Design review of an antibody Fv against a probable nicotinate-nucleotide adenylyltransferase

The starting design is an antibody Fv of 229 residues that sits with both chains against a probable nicotinate-nucleotide adenylyltransferase from Candidatus Yanofskybacteria.

Target sequence: MNKQIALYGGTFSPPHLGHASVIEALLRLFPCDEVWVMPSADRHDKTVTASGEHRVKMLEIMIAELFLKPKMPILISDFELRLSKPTVTYETLKLLKEKYPNHDFHFVIGLENLGVIETRWINGKKLFREADFIAIKNPLVPLPNKLPPHITIIDDVVWSDISSTFIRKLIAQGYSGLPYLTKGVAEYIKDIINSNFKK

Starting design: VH: QVQLQQSGPELVRPGASVKISCKASGYSSTRINMNWVKQRPGQGLEWIGWIATGNGIIKYNEKFKGKATLTVDKSSSTAFMQLSSLTSEDSAVYFCATRKAGALAYWGQGTTVTVSS VL: DIVMTQAAFSNPVTLGTSASISCRSSKSAFDYGGDKYYYWYLQRPGQSPQLLIYRASLRASGVPDRFSGSGSGTDFALRISRVEAEDVGVYYCGQVENYLYTFGTGTKLELK

In silico complex, binder last:
């Protein structure tokens, strides 16, 4: 049997307690071999997101603070960051299958994305046909009456509307990002900002 | 390649119970998602049910509720099916199968259960 | 309850010719996003079932392109162009709805 991986992709700029809540729900409600937290590739056209190196460090800090003895390993994967250019999810799936032929990946998505993968994601129809998904329920999105068999619903999750975009706005206005960040992540962001102003 | 290994043939008496097993070769995953299928001699395929590890999600074909009981043992990465109150109608080959992208993509070799007096 | 009906036997076929296997369901196939959750399996003599077609028309990995699936609503077909000796066996259609699977009655393909 292949190793079963819950793959939680995202920008994580910054990682916050909403992301932590999804990780907690995966550990409790989707027992598998490993949880991979995979930051997306750096964006050359965006000055408002931290570099991949900073995002990995913030994830390390948050995970160390919040998940002391997880039921299964939580790994931070730099797979997309190591690619020469950004990839869409379908391309990432194909490259992951080539590098990890003995792994089965279950893609974590918000329930709000389930209805738009096939029509709005690049190669989304192929992705939907070839992958397995973990859909995280939120109370603002109705559950479809009938679901395809490759969708696993995680419904007992502490849902939040915390977003990295909102937190970045608060930080730009001079606020710490607390309580939506862990203390360590907030301090790390403060250090990045101070370092940039010295230059 | 995924290979599912099922327990060996069973010869059992009417009214007894039998428990058969299914385990993937290679890596012993803590996540098991297993379907069970019945095939009587010379007959077609009949879906019994499905079990996944974790929150104990189990789905049964209504025809097999009370007849079949699906379980998993995470420590051994093994799926089980118990058949109770056996009759000659239960004599069949029983397959396990795993899902991939929602399809029953990988099948075990089958376990023959023979109910005879 | 969903019933999927197939003829028990196809007419025997000559090697290299085409065959078609039909399946009729008592209910329209589950459709999500334009994909129909309909399947085809082959069981060769003495073997376990093998997935051939998923989502009504998509070939599973390693399945030759002489196998094709089609259909909509309640009527589905598997077409085999250029039948080979290894294609002998019983073909089952299948479906899934609400995580509940159903198989067709099976159609035996034989060579002349």
């Amino acid at each position: 049997m292949n190793k079963q991986i819950a793959l939680y992709g995202g920008t994580f700029s910054p990682p916050h307690l909403g992301h932590a809540s999804v990780i907690e729900a995966l550990l409790r409600l989707f027992p598998c071999d490993e949880v991979w937290v995979m930051p997306s590739a750096d964006r050359h056209d965006k000055t408002v997101t931290a570099s991949g190196e900073h995002r990995v460090k913030m994830l390390e800090i948050m995970i160390a603070e919040l998940f002391l003895k997880p039921k299964m390993p939580i790994l931070i994967s730099d797979f997309e960051l190591r690619l020469s250019k950004p990839t869409v999810t379908y391309e990432t799936l194909k490259l992951l299958k080539e590098k990890y032929p003995n792994h089965d990946f279950h893609f974590v998505i918000g329930l709000e994305n389930l209805g738009v993968i096939e029509t709005r994601w690049i190669n989304g129809k192929k992705l939907f046909r070839e992958a397995d998904f973990i859909a995280i329920k939120n109370p603002l999105v109705p559950l479809p009456n009938k679901l395809p068999p490759h969708i696993t619903i995680i419904d007992d999750v502490v849902w939040s509307d915390i977003s990295s975009t909102f937190i970045r706005k608060l930080i730009a206005q001079g606020y710490s990002g607390l309580p939506y960040l862990t203390k360590g992540v907030a301090e790390y962001i403060k250090d990045i900002i101070n370092s940039n102003f010295k230059k | 390649q995924v290979q599912l290994q099922q327990s060996g043939p069973e010869l059992v008496r009417p009214g007894a119970s039998v428990k058969i097993s299914c385990k993937a070769s290679g890596y012993s995953s803590t996540r098991i998602n297993m379907n069970w299928v019945k095939q009587r001699p010379g007959q077609g395929l009949e879906w019994i049910g499905w079990i996944a590890t974790g929150n104990g999600i189990i789905k049964y074909n209504e025809k097999f509720k009370g007849k079949a009981t699906l379980t998993v043992d995470k420590s051994s990465s093994t799926a089980f099916m118990q058949l109770s109150s056996l009759t000659s109608e239960d004599s069949a080959v029983y397959f396990c199968a795993t899902r991939k992208a929602g399809a029953l993509a990988y099948w075990g070799q089958g376990t023959t259960v023979t109910v005879s007096s | 309850d969903i019933v999927m009906t197939q003829a028990a036997f196809s007419n025997p076929v000559t090697l290299g010719t085409s065959a078609s296997i039909s399946c009729r369901s008592s209910k329209s196939a589950f459709d999500y996003g334009g994909d129909k959750y309909y399947y085809w399996y082959l069981q060769r003599p003495g073997q376990s079932p093998q997935l051939l077609i998923y989502r009504a028309s998509l070939r599973a990995s390693g399945v030759p392109d002489r196998f094709s699936g089609s259909g909509s609503g309640t009527d589905f077909a598997l077409r085999i162009s250029r039948v080979e000796a290894e294609d002998v066996g019983v073909y089952y259609c299948g479906q899934v709805e609400n995580y509940l699977y159903t198989f067709g009655t099976g159609t035996k393909l034989e060579l002349k």

The structures and every shift in binding described here come from computation, not experiment. Binder residues carry H: for the heavy chain or L: for the light chain, and target residues have no prefix. Numbering is sequential along each chain and follows no antibody scheme.

CDR-H1 and the adjoining framework lie against the target's N-terminus and the loop from F30 to D33. CDR-H3 reaches the acidic residues D104, E130 and D132. The light chain covers the loop from K146 to H150, largely with aromatic side chains, and also meets the helical residues F128 and R129. Each trial modifies the incumbent, the best design so far, and is compared with it.

1. H:K100→N and H:G102→H, both in CDR-H3, greatly reduce predicted binding. In the incumbent, H:K100 forms a salt bridge with D104, while H:G102 just grazes D132, P149 and H150. The variant has no reliable pose. Asparagine gives up the charge and histidine may crowd a space that suits glycine, so either could be responsible.

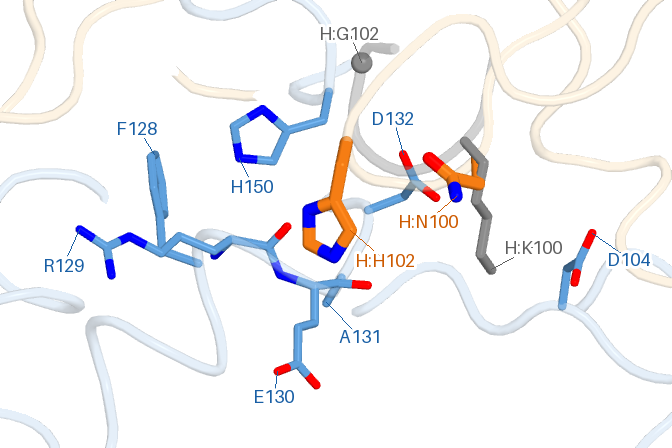
H:K100→N and H:G102→H near D104, D132 and H150, with old side chains in gray, new ones in orange and target residues in blue. Dashes in these pictures mark polar contacts in a single prediction; the text goes by what most predictions agree on, which may be fewer bonds.

2. With H:G54→L and H:A101→T, predicted binding is weaker. The CDR-H2 leucine rests against P31, which glycine hardly reaches. In CDR-H3, threonine keeps the backbone hydrogen bond to D132 but loses alanine's packing against E130. Nearby, contacts with M1 rearrange and L:R55 gains contacts with F128 and H150. A polar, beta-branched residue may fit poorly at H:101, though the pair leaves the cause open.

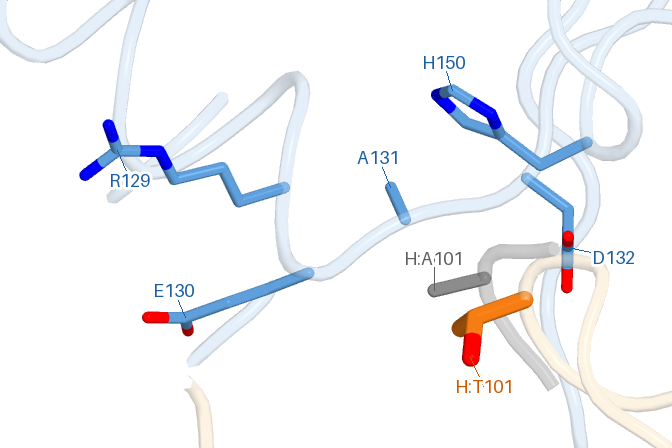
H:A101→T beside target residues E130, A131 and D132.

3. The pair H:R31→K and L:N98→G is predicted to be strongly deleterious. H:R31 in CDR-H1 lies against Q4, F30 and C32 and donates a hydrogen bond to the P31 backbone, whereas L:N98 in CDR-L3 has no consistent target contact. The variant cannot be placed with confidence, but the old contacts make the arginine the likelier loss.

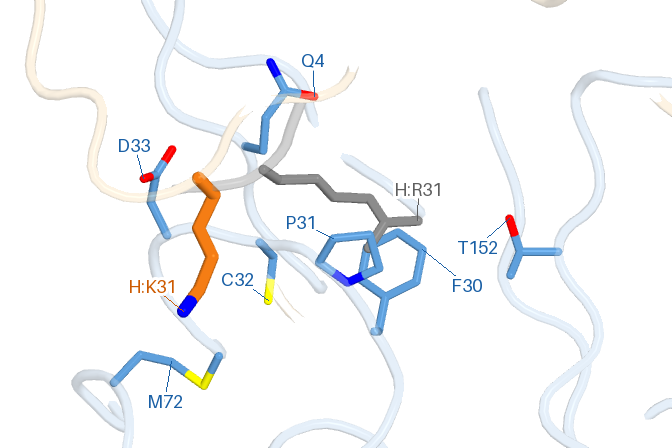
H:R31→K among target residues Q4, F30, P31 and C32.

4. H:R31→K alone makes predicted binding much weaker. Again no dependable pose emerges, so this replacement is enough to account for trial 3. Lysine preserves the positive charge, which suggests that the site depends on arginine's flat guanidinium group, with its broader packing surface and its particular geometry for bonding to the P31 backbone.

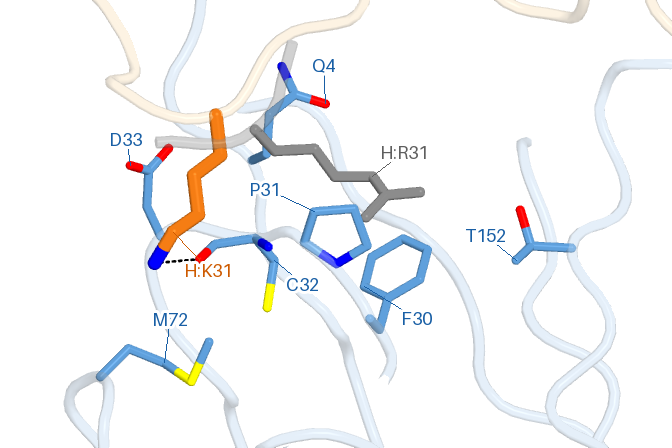
H:R31→K next to Q4 and the target loop from F30 to D33.

5. Combining H:R31→S with L:E97→D is expected to hurt badly. Serine is too short to reproduce arginine's contacts. L:E97 in CDR-L3 packs against K146 and forms a salt bridge with it, and aspartate retains the charge with one methylene less reach. The variant's pose is uncertain, and since losing the arginine could explain everything, little is learned about aspartate.

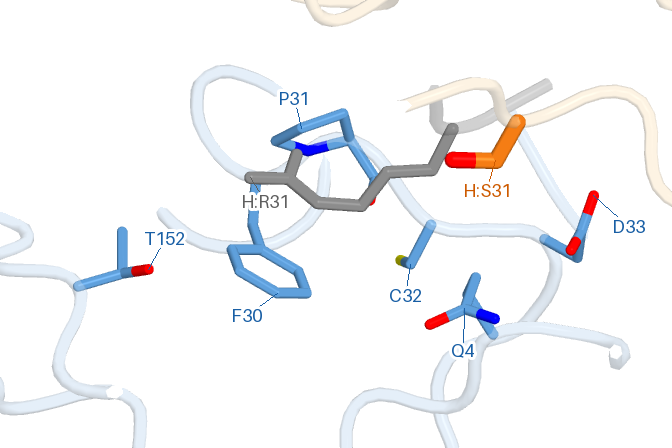
H:R31→S with target residues Q4, F30, P31 and C32.

6. Predicted binding is sharply reduced by L:F30→W. The CDR-L1 phenylalanine lies along K146, L147 and P148, and with tryptophan there is no trustworthy model of the complex. Both side chains are aromatic, so size or shape is the likely problem: the larger double ring may not settle against this stretch of loop.

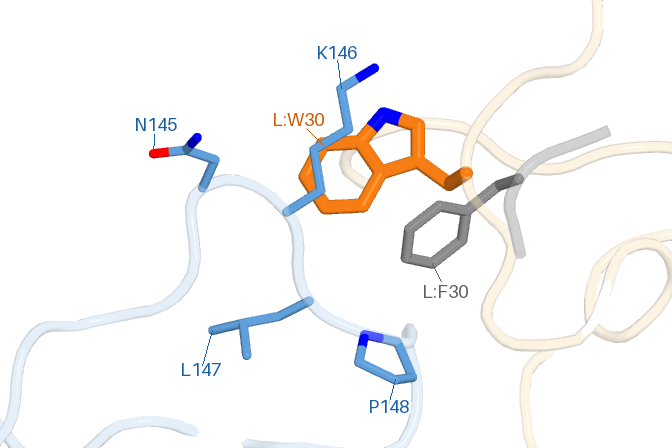
L:F30→W alongside target residues K146, L147 and P148.

7. H:R31→K together with L:E97→A gives far weaker predicted binding. Alanine cannot form the salt bridge to K146, and the variant finds no convincing pose. The lysine already has this effect alone, however, so the trial does not establish how much the salt bridge is worth.

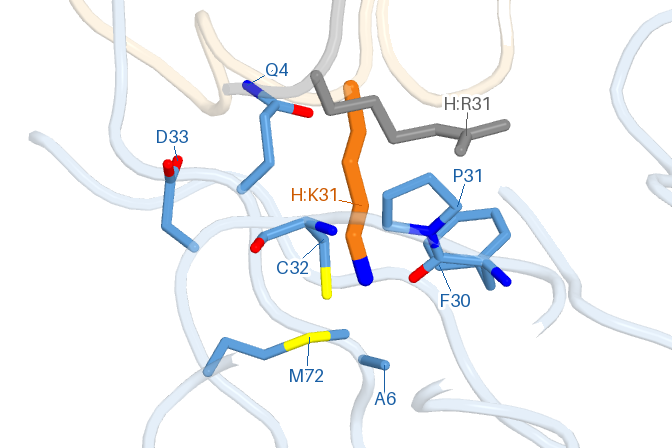
H:R31→K in the vicinity of Q4, F30, P31 and M72.

8. L:Y32→D is predicted to be highly deleterious. This CDR-L1 tyrosine packs against both F128 and P148, spanning a helix and the neighboring loop. The variant's placement is unresolved. Aspartate would put a small charged group against two nonpolar side chains, probably sacrificing the ring's packing and adding a cost for stripping water from the carboxylate.

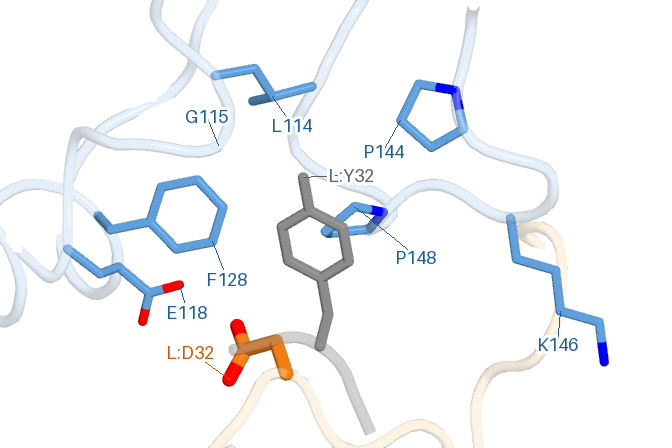
L:Y32→D near target residues E118, F128 and P148.

9. H:S29→Y paired with L:E97→R leaves predicted binding greatly reduced. The CDR-H1 serine touches M1 and hydrogen-bonds to D33, in a spot where tyrosine may be too bulky. Arginine at L:97 would turn the attraction to K146 into a meeting of like charges. Both explanations are plausible, and there is no reliable structure to distinguish them.

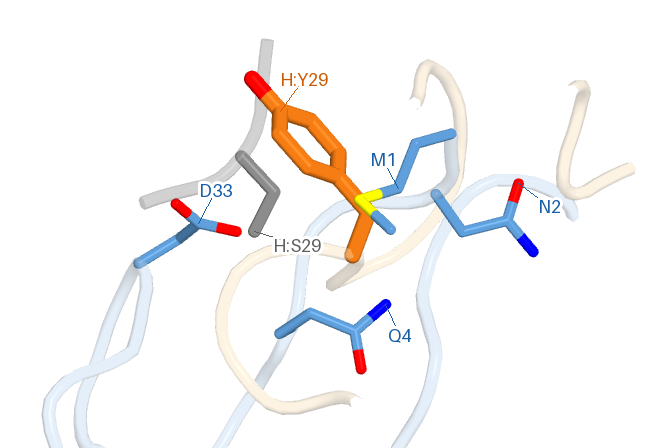
H:S29→Y beside target residues M1, Q4 and D33.

10. H:T30→A and H:G54→L are expected to hurt considerably. H:T30 in CDR-H1 hydrogen-bonds to the C32 backbone and engages D33 through both its side chain and its backbone, while H:G54 only brushes P31. No credible pose results. Losing the threonine hydroxyl is a reasonable explanation, but the leucine also appears in the weaker variant of trial 2 and may share the blame.

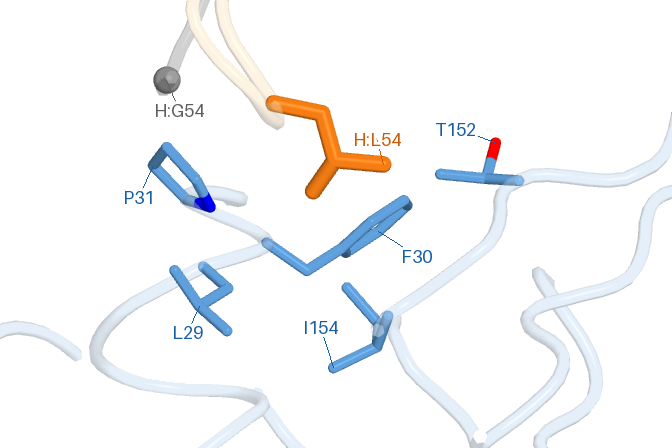
H:G54→L near target residues L29, P31 and T152.

11. With H:S28→T and H:A101→L, predicted binding is greatly improved. Neither serine nor threonine at H:28 in CDR-H1 makes a lasting target contact. The leucine keeps the backbone hydrogen bond to D132 and the packing against E130, and extends to A131. Elsewhere, M1 trades H:A24 and H:S25 for H:V2 and H:L4, H:K100 adds packing against D104, and H:Y27 loses it against D33. Fuller packing by leucine is the likelier source of the gain, although threonine could influence loop shape. Both replacements are carried forward in the new incumbent.

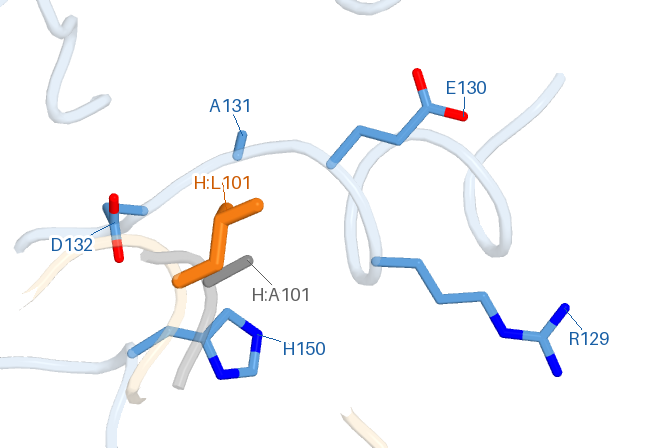
H:A101→L beside target residues E130, A131 and D132.

12. L:Y37→F weakens predicted binding. Either ring at this CDR-L1 position lies against P148, P149 and H150, so the direct contacts do not explain the result. The losses appear elsewhere: hydrogen bonds from the L:G33 backbone to K125 and from L:R55 to the F128 backbone, and H:L4's contact with M1. The hydroxyl may help position its neighbors.

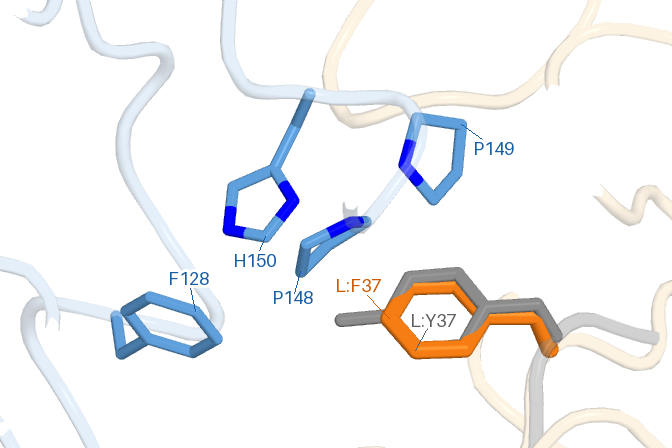
L:Y37→F with target residues F128, P148, P149 and H150.

13. H:S29→N with H:T98→K is predicted to be roughly neutral. In the incumbent the serine rests against D33, which asparagine scarcely touches. In CDR-H3, lysine keeps threonine's contact with M1 and adds one with Q4. A small loss and a small gain may cancel, or neither may matter much. The incumbent stays as it is.

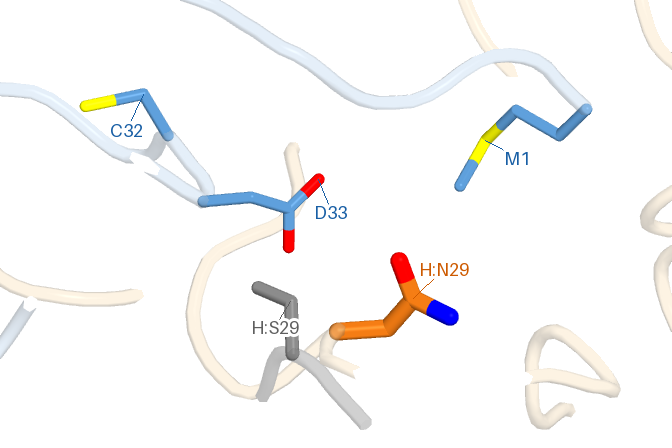
H:S29→N near target residues M1, C32 and D33.

14. Predicted binding is much weaker after H:L101→F and L:F30→S. The first puts a rigid ring where leucine fits against E130 and A131, and the second removes the ring that covers K146 through P148. The complex can no longer be modelled confidently. Given the sensitivity of L:30 in trial 6, serine alone might suffice, leaving phenylalanine at H:101 undecided.

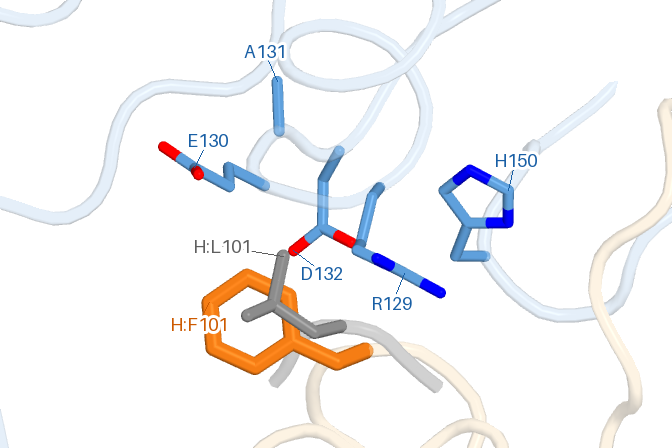
H:L101→F among target residues E130, A131, D132 and H150.

15. H:K100→R leaves predicted binding essentially unchanged. Arginine retains lysine's packing and salt bridge with D104 and adds both with D132, but it also comes close to the positive charge of K97. That repulsion may offset the extra ion pair. The replacement is not carried forward.

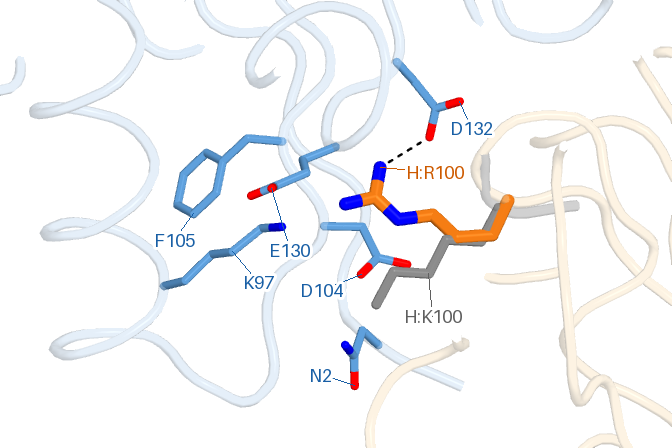
H:K100→R with target residues K97, D104 and D132.

16. H:N55→L makes predicted binding stronger. At this CDR-H2 position asparagine packs only against L29, whereas leucine reaches L29, P31 and T152, and H:N33 also gains a contact with P31. These target residues offer a largely nonpolar surface, which a hydrocarbon side chain probably covers better than an amide does. The variant becomes the incumbent.

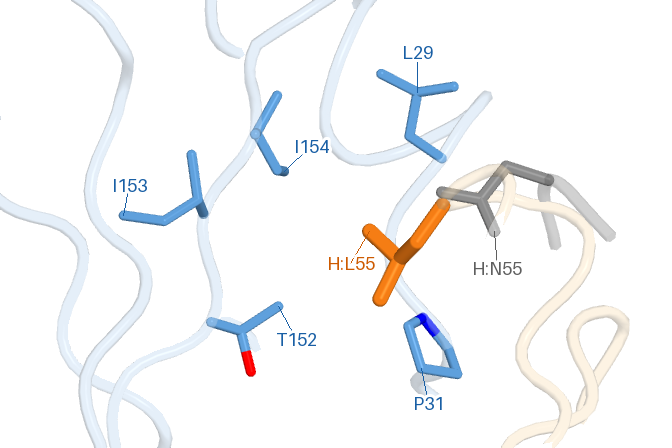
H:N55→L near target residues L29, P31 and T152.

17. H:R31→E plus H:L101→K is predicted to be severely deleterious. In the incumbent, the arginine now hydrogen-bonds to the R28 backbone and lies against F30 and P31, close to the like charge of K71. Glutamate might ease that repulsion but cannot donate the hydrogen bond, and lysine brings a charge to leucine's packing site at E130 and A131. No reliable pose is found, and the two effects cannot be separated.

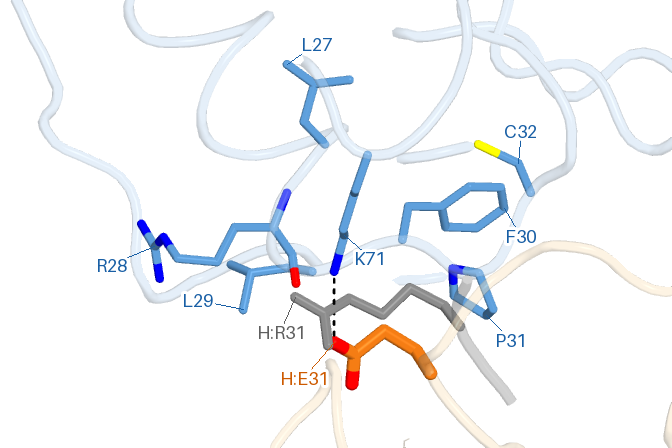
H:R31→E among target residues R28, F30, P31 and K71.

The best design overall is the incumbent from trial 16, carrying H:S28→T, H:N55→L and H:A101→L with the light chain unchanged. Its predicted binding is much stronger than that of the starting design, and its interface is modelled with confidence.

Final design: VH: QVQLQQSGPELVRPGASVKISCKASGYTSTRINMNWVKQRPGQGLEWIGWIATGLGIIKYNEKFKGKATLTVDKSSSTAFMQLSSLTSEDSAVYFCATRKLGALAYWGQGTTVTVSS VL: DIVMTQAAFSNPVTLGTSASISCRSSKSAFDYGGDKYYYWYLQRPGQSPQLLIYRASLRASGVPDRFSGSGSGTDFALRISRVEAEDVGVYYCGQVENYLYTFGTGTKLELK

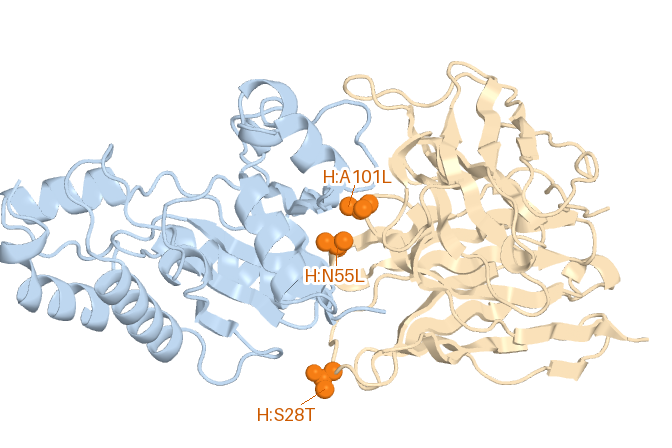
The final complex, with the target in pale blue, the binder in pale orange and the side chains that differ from the start as orange spheres.

Against this target, the predictions favor added aliphatic packing around a preserved set of polar and aromatic contacts. Leucine at H:55, over L29, P31 and T152, is the cleanest example because it is tested alone. Leucine at H:101, against E130 and A131, belongs to the largest predicted gain, though only in company with threonine at H:28.

The predictions also favor keeping arginine at H:31, where even lysine is a poor substitute, and three specific rings along the loop from K146 to H150: phenylalanine at L:30 and tyrosine at L:32 and L:37. At H:100, either lysine or arginine serves opposite D104. H:T30 and L:E97 are prudent to retain, although the evidence comes only from paired replacements, while H:29 and H:98 tolerate at least the asparagine and lysine pair.

The changes most clearly disfavored are giving up the guanidinium at H:31, enlarging the ring at L:30, putting an acid at L:32 and removing the hydroxyl at L:37. Bulk in place of the glycines at H:54 and H:102 is suspect but not isolated. Chemical similarity is little protection at this interface, since several conservative replacements reduce predicted binding.